How can a small helical protein grip a surface where aromatic rings and prolines lie among charged side chains and exposed backbone? That is the problem at this site on a class I SAM-dependent methyltransferase from Bacillaceae. All structures and outcomes here are computed, and none has been measured.

Target: MKFRDSNMPTEELWDSFFDPKHVLDEMEFTKGIEHYIDICCGYGTFLIPASTLVSGNAVGIDIDIHYLEICKKNIATHSLKNAHLICGDMRSSKTIEEVQSIVPKAKYVSLFNILHCENPIELLKIAAKLVTEDGKIGVIHWIYADTPRGPALNIRPKSEDIIKWATEVGLSLKKQVELPPYHFGLIFEKQI

Starting binder, 63 residues: SLEEYFDRMLRGIENPIELIREFYRFYRRFKRLEKSGRATPEAREEFKAFYRAFLRRAMELER

In silico complex, binder last:
């Protein structure tokens, strides 16, 4: 049974938009990164392959319990002992404390497909607090163009908007990449 | 035109996931050229033409 309706999108379709190993490579997610935090991890499209590369713990956070139920199954299927899930609002101090109880700070923190939210600067501040001084923050977002899926153009940030917001919270852009068909990537580090 | 050729090639694909797999086949070939320093202006225009045809077909299938 039964939650298959005739509508798109499915986990399968979403996962088809990415070649996750290629994307992580383009996003400078190197093998052996000590810890990883995936803010708004969804189905685990990136969390799961990233967990095979991390030399410590990987923590995925999402507010949507239904995505995390799917993600949990995928973690179990891959026998990933270092992947952990937290259901919560990442802007909540309770959720941040839960994350930090597993990973106090991470060498890589990702904000993939989430910065169309109401207060994206707040999420960037949180990522900046959770990343190590020499770590990276990865951002992936939908291109600012007509695509068959993704957030509506009127709420979709441009890459220059995200760069501006990141700069305001003490981050500097290290690299911008294209992630076709529908996305781009930005890699930030902390500015001292 | 090259874009019309790609339009015709992609018209036979009815499954959005198959369409995206075809995109990745073409994209990976282009990326290999780019990383090896062999991405000529012609190769870049070919990929742009393919990408435009891909996006047009994707919109048809998913609207």

The binder's second helix lies along target residues 12 to 22 and reaches Pro180. Its third helix and tail meet target Pro181, Tyr182 and the loop from Asp146 to Arg149. Each trial alters the baseline, the best design so far.

Trial 1. Does Leu55Ile + Glu62Met weaken the binder's hold?

Prediction: Yes, greatly. In the baseline, Leu55 rests on target Tyr182, while Glu62 touches target Pro148 and forms a salt bridge with Arg149. Methionine cannot supply that charge, and isoleucine branches closer to the backbone. The variant cannot be placed reliably, so its contacts are unknown, and either change could be responsible.

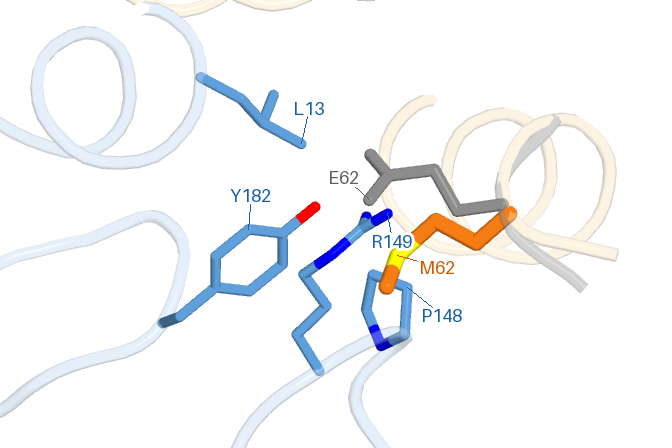
Glu62Met laid onto the baseline pose near target Pro148 and Arg149, with the old side chain gray, the new one orange and target residues blue. Each close-up shows one of several predicted models, with close polar atoms joined by dashes; a bond that most other predictions lack is treated as absent in the text.

Trial 2. Does Ile20Asn gain or lose affinity?

Prediction: It gains. Asparagine keeps isoleucine's packing against target Ser16 and Phe17 and adds a hydrogen bond to Ser16. A small amide probably suits this partly polar spot, even though binder Glu62 loses its salt bridge. Asn20 joins the baseline.

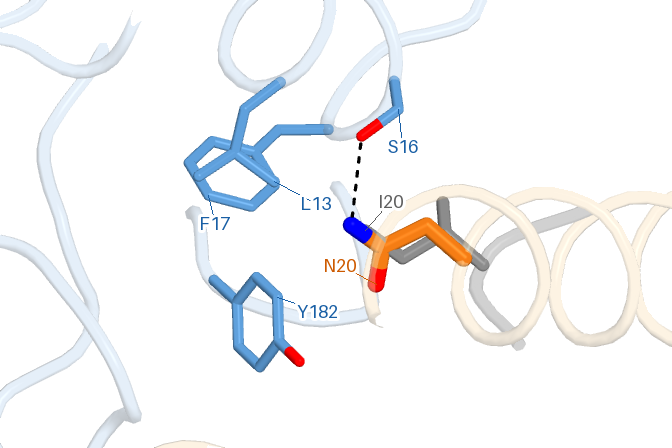
Ile20Asn beside target Ser16 and Phe17.

Trial 3. Does Asn20Leu + Phe54Ile raise binding?

Prediction: No, it lowers it sharply. Leucine cannot make Asn20's hydrogen bond to target Ser16, and isoleucine replaces a ring that lay against target Pro181 and Tyr182. Both losses are plausible causes, but no dependable pose emerges.

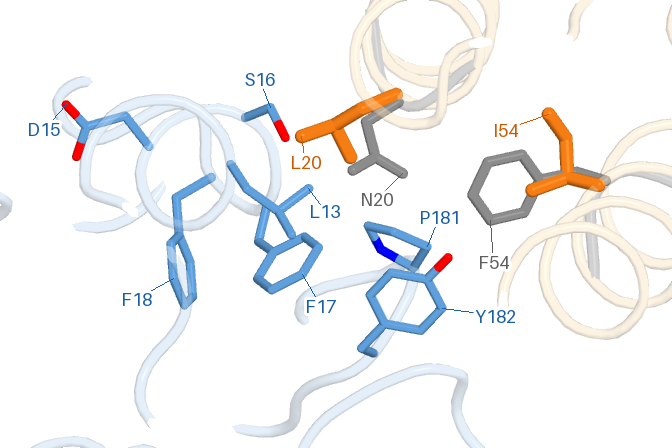
Asn20Leu + Phe54Ile laid onto the baseline pose near target Ser16, Phe17, Pro181 and Tyr182.

Trial 4. Does Glu18Ala loosen the hold?

Prediction: No, the hold is about the same. Neither side chain at this second-helix position makes a lasting contact with the target. Binder Glu62 regains its bridge to target Arg149 without evident benefit, and the baseline stays.

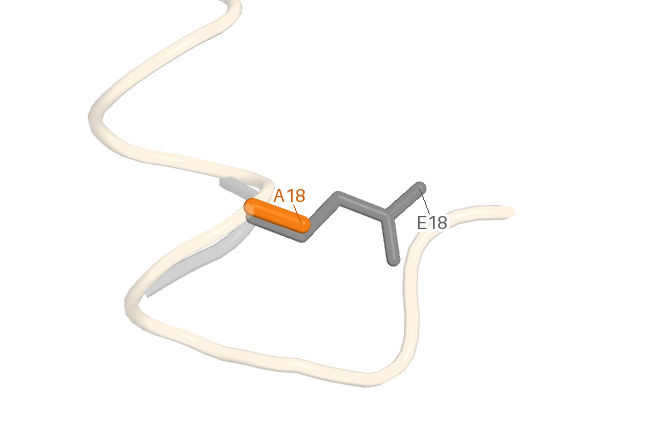
Glu18Ala, with no target residue close enough to be drawn.

Trial 5. Is affinity lost or gained with Phe23Leu + Glu62Lys?

Prediction: It is lost. Leu23 still touches target Pro180 and Pro181, as phenylalanine did. Lys62 keeps glutamate's contact with target Pro148 but leaves Arg149, perhaps through charge repulsion. Binder Leu55 also parts from target Tyr182, while binder Lys31 gains a salt bridge to Glu26. The two changes cannot be judged separately.

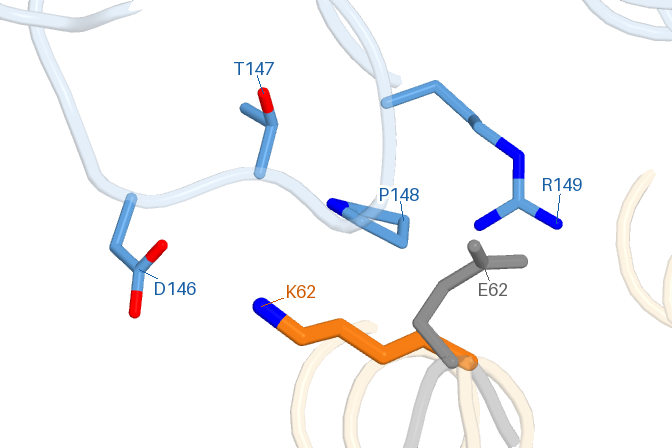
Glu62Lys near target Pro148 and Arg149.

Trial 6. Does Tyr27Leu improve binding?

Prediction: No, binding falls. Tyr27 spans target His22 and Pro180, packing against both and hydrogen bonding to the histidine. Leucine retains only the proline contact, which suggests that tyrosine's reach and polar ring matter here.

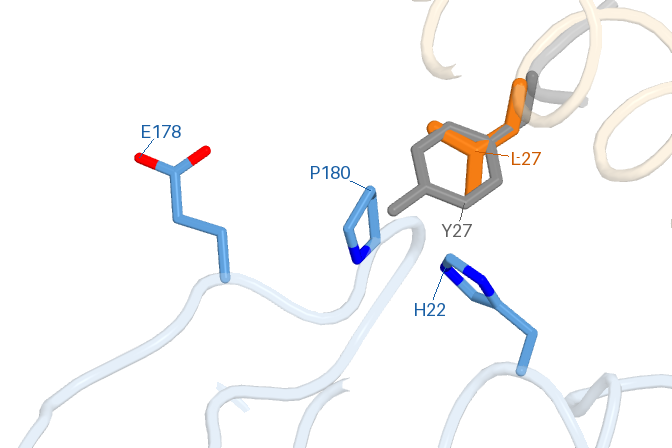
Tyr27Leu near target His22 and Pro180.

Trial 7. Does Arg28Leu reduce the binder's grip?

Prediction: No, the grip becomes firmer. Arginine's salt bridge with target Asp19 gives way to leucine packing against target His22. Binder Lys31 now meets His22 too, and binder Lys35 and Glu62 pair with target Asp25 and Arg149. These gains apparently outweigh the lost bridge and binder Tyr24's lost contacts with target Phe17 and Pro180. Leu28 is carried forward.

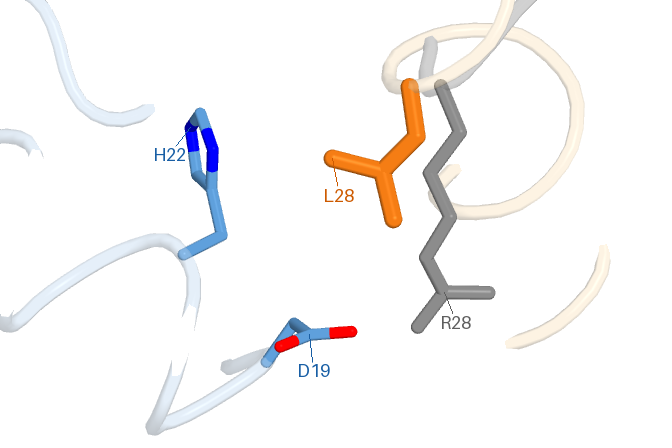
Arg28Leu beside target Asp19 and His22.

Trial 8. Which way does Ala58Leu + Glu62Phe move affinity?

Prediction: Steeply down. Leu58 presses against target Pro148 and Tyr182, which alanine only grazed. Phe62 stays on Pro148 but cannot form the bridge to target Arg149. Despite some gains in the second helix, binder Tyr51 loses its hydrogen bond to target Pro181, and binder Phe54 leaves Tyr182. Crowding of the third helix, the lost charge or both may be responsible.

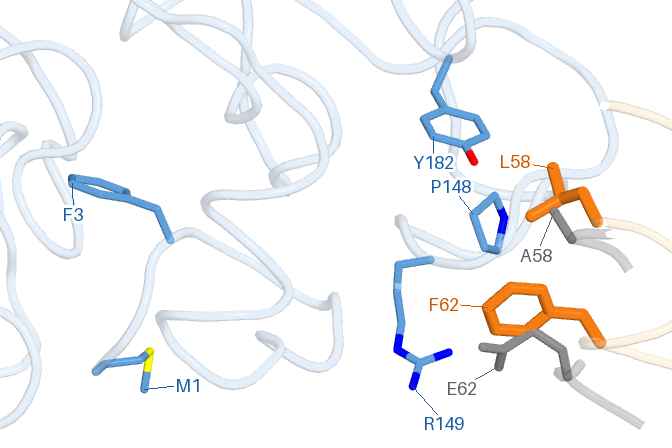
Ala58Leu + Glu62Phe near target Pro148, Arg149 and Tyr182.

Trial 9. Does Ile17Val + Tyr24His raise binding?

Prediction: It does. Valine keeps isoleucine's contacts with target Glu12, Leu13 and Ser16. Tyr24 lay against target Phe18 and Asp19, whereas His24 packs with Phe17 and Phe18 and hydrogen bonds to the backbone of Ser16 and Phe17. Binder Leu28 reaches target Asp19, and binder Met59 and Arg63 engage Asp146, though binder Tyr27 loses its bond to His22. Histidine's backbone bonds are an attractive explanation, but neither change is tested alone. Both enter the baseline.

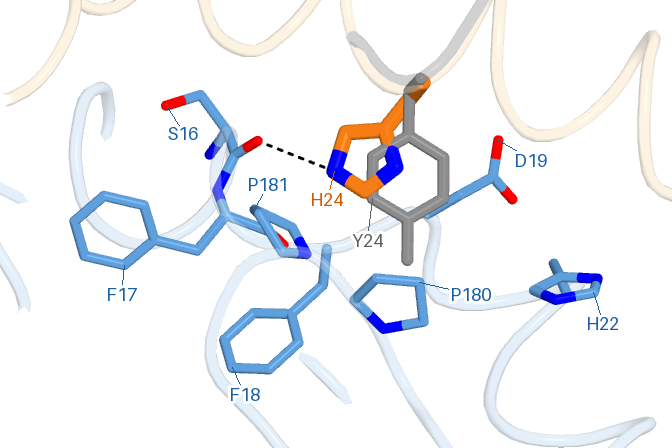
Tyr24His among target Ser16, Phe17, Phe18 and Asp19.

Trial 10. Does Phe23Ile + Met59Ile weaken the hold?

Prediction: Yes, severely. Phe23 covered target Pro180 and Pro181, but isoleucine meets only Pro181. Met59 lay along target Asp146, Thr147 and Pro148, while Ile59 finds no stable partner here. Binder His24, Leu28 and Tyr51 also shed contacts, and new ones elsewhere evidently fail to compensate.

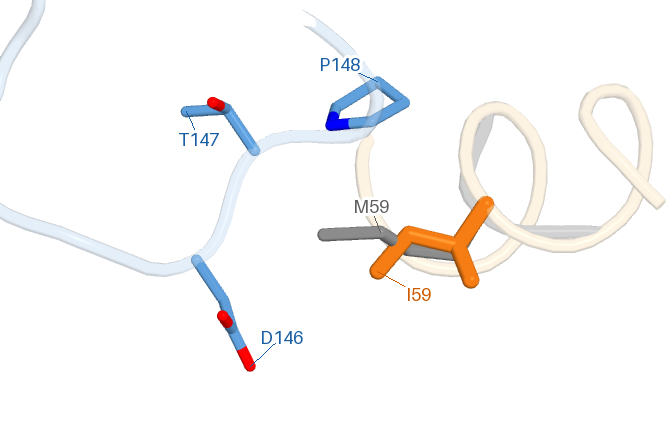
Met59Ile near target Asp146, Thr147 and Pro148.

Trial 11. Does Val17Leu + His24Trp lose or gain affinity?

Prediction: It loses affinity. Leu17 keeps target Glu12 and Leu13 but gives up Ser16. Trp24 spreads onto target Asp19 and His22 and still bonds to Ser16, yet lacks histidine's bond to the Phe17 backbone. Binder Leu28 leaves Asp19. The larger pair may simply fit less well.

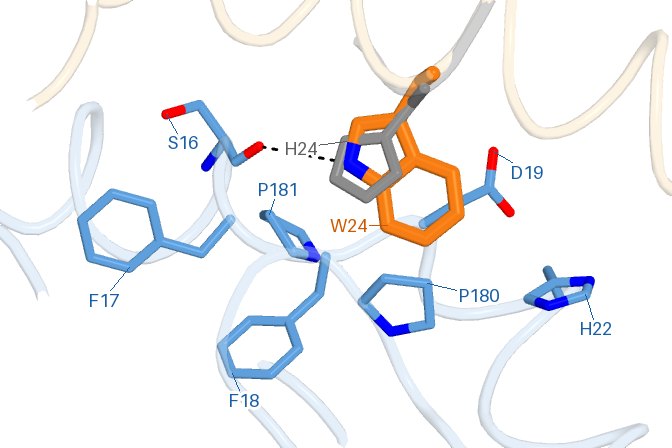
His24Trp among target Ser16, Phe17, Phe18, Asp19 and His22.

Trial 12. Does Tyr27Asn strengthen binding?

Prediction: No, it weakens it. Asparagine hardly reaches target His22 and Pro180, both of which tyrosine packed against. With leucine also falling short, the position seems to need a large ring more than polarity or hydrophobicity alone.

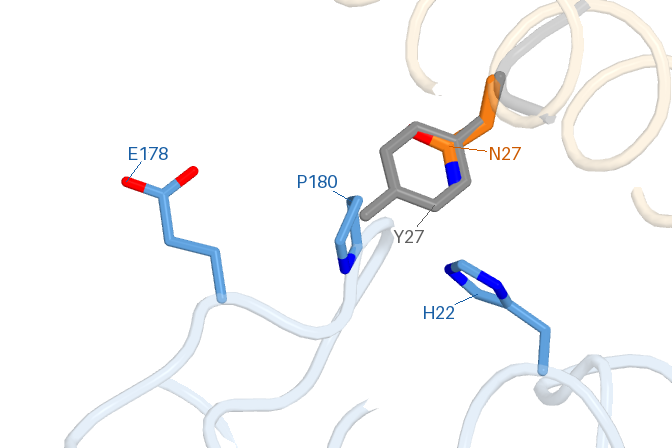
Tyr27Asn near target His22 and Pro180.

Trial 13. Is the hold reduced by Asn20Phe + Met59Ala?

Prediction: Yes, by a wide margin. Phenylalanine puts a bulky ring where Asn20 bonded to target Ser16, and alanine removes most of the side chain that lay along target Asp146 to Pro148. The variant has no trustworthy pose, so these explanations remain conjecture.

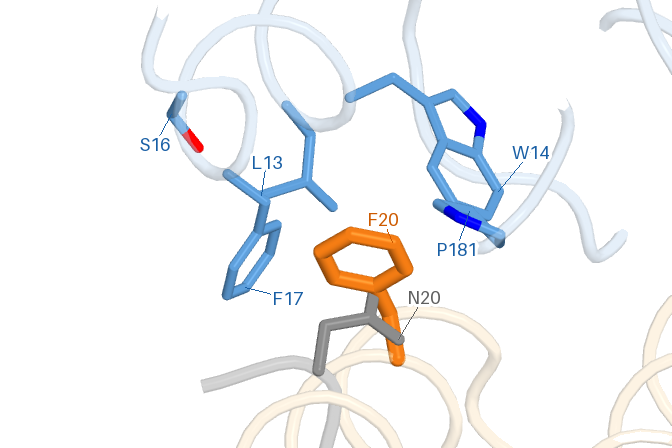
Asn20Phe near target Leu13, Ser16 and Phe17.

Trial 14. Does affinity rise or fall with Leu28Tyr?

Prediction: It falls a long way. Tyrosine keeps leucine's contacts with target Asp19 and His22 and even adds a hydrogen bond to Asp19. However, binder His24 loses its packing with target Phe17, Lys35 its bridge to Asp25, and Met59 its contact with Asp146. The larger ring may unsettle the fit across the interface.

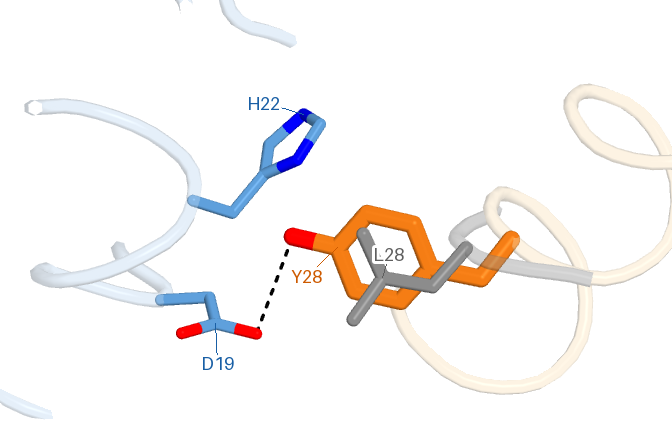
Leu28Tyr beside target Asp19 and His22.

Trial 15. Does Phe54His + Met59Ile raise binding?

Prediction: It does. His54 preserves the ring packing on target Pro181 and Tyr182 and adds a hydrogen bond to Tyr182. Ile59 keeps target Asp146 and Thr147 but not Pro148. Binder Asn20 now bonds to Tyr182 as well, though it leaves Phe17. Binder Tyr27 recovers its bond to target His22, while Arg63 loses its bridge to Asp146. Met59Ile also appeared in trial 10, so its effect may depend on its partner change, and neither is isolated. Both are kept.

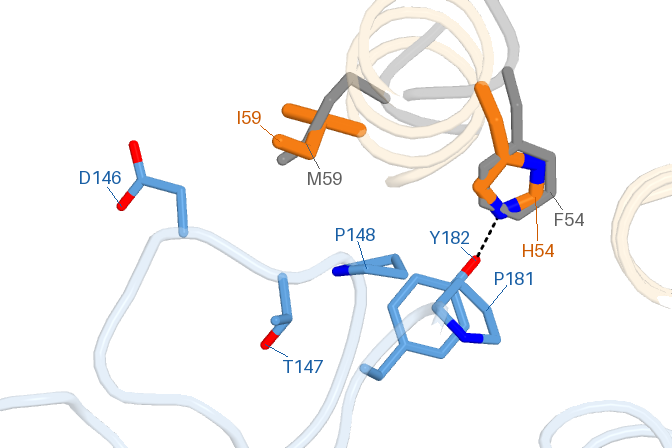
Phe54His + Met59Ile near target Asp146, Thr147, Pro181 and Tyr182.

This last baseline is the best design overall, with a confidently modelled interface and far better predicted binding than the start. It carries Ile17Val + Ile20Asn + Tyr24His + Arg28Leu + Phe54His + Met59Ile.

Final binder: SLEEYFDRMLRGIENPVELNREFHRFYLRFKRLEKSGRATPEAREEFKAFYRAHLRRAIELER

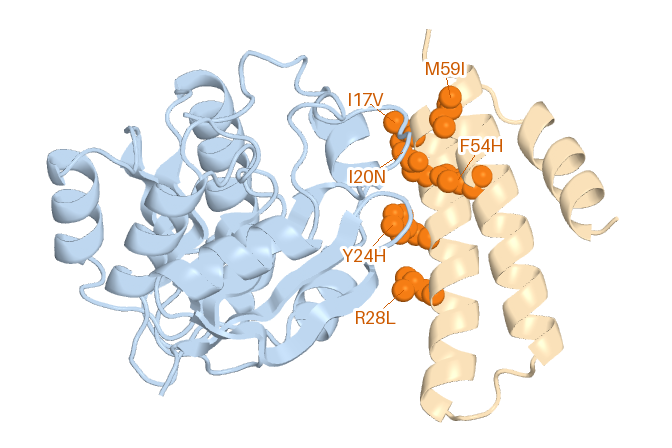
The whole final complex, with the target pale blue, the binder pale orange and side chains that differ from the start as orange spheres.

For this target, the predictions favor compact polar groups set within close packing. The single changes give the clearest guidance: asparagine at binder position 20 to bond with target Ser16, tyrosine at 27 to span target His22 and Pro180, and leucine at 28 against target Asp19 and His22.

The paired changes more tentatively favor valine at binder position 17, histidine at 24 against the backbone of target residues 16 to 18, phenylalanine at 23 over target Pro180 and Pro181, and histidine at 54 beside Tyr182. Binder Tyr51, Leu55, Ala58 and Ile59 complete the packing on the target's loops. Glu62 offers a negative charge to target Arg149, and every variant replacing it fares worse, although always alongside another change.

The predictions argue against shortening binder position 27 or placing a bulky ring at 28 and, less certainly, against hydrophobic side chains at 20 or tryptophan at 24. An added hydrogen bond or a broader contact appears to help only when the rest of the interface can stay seated.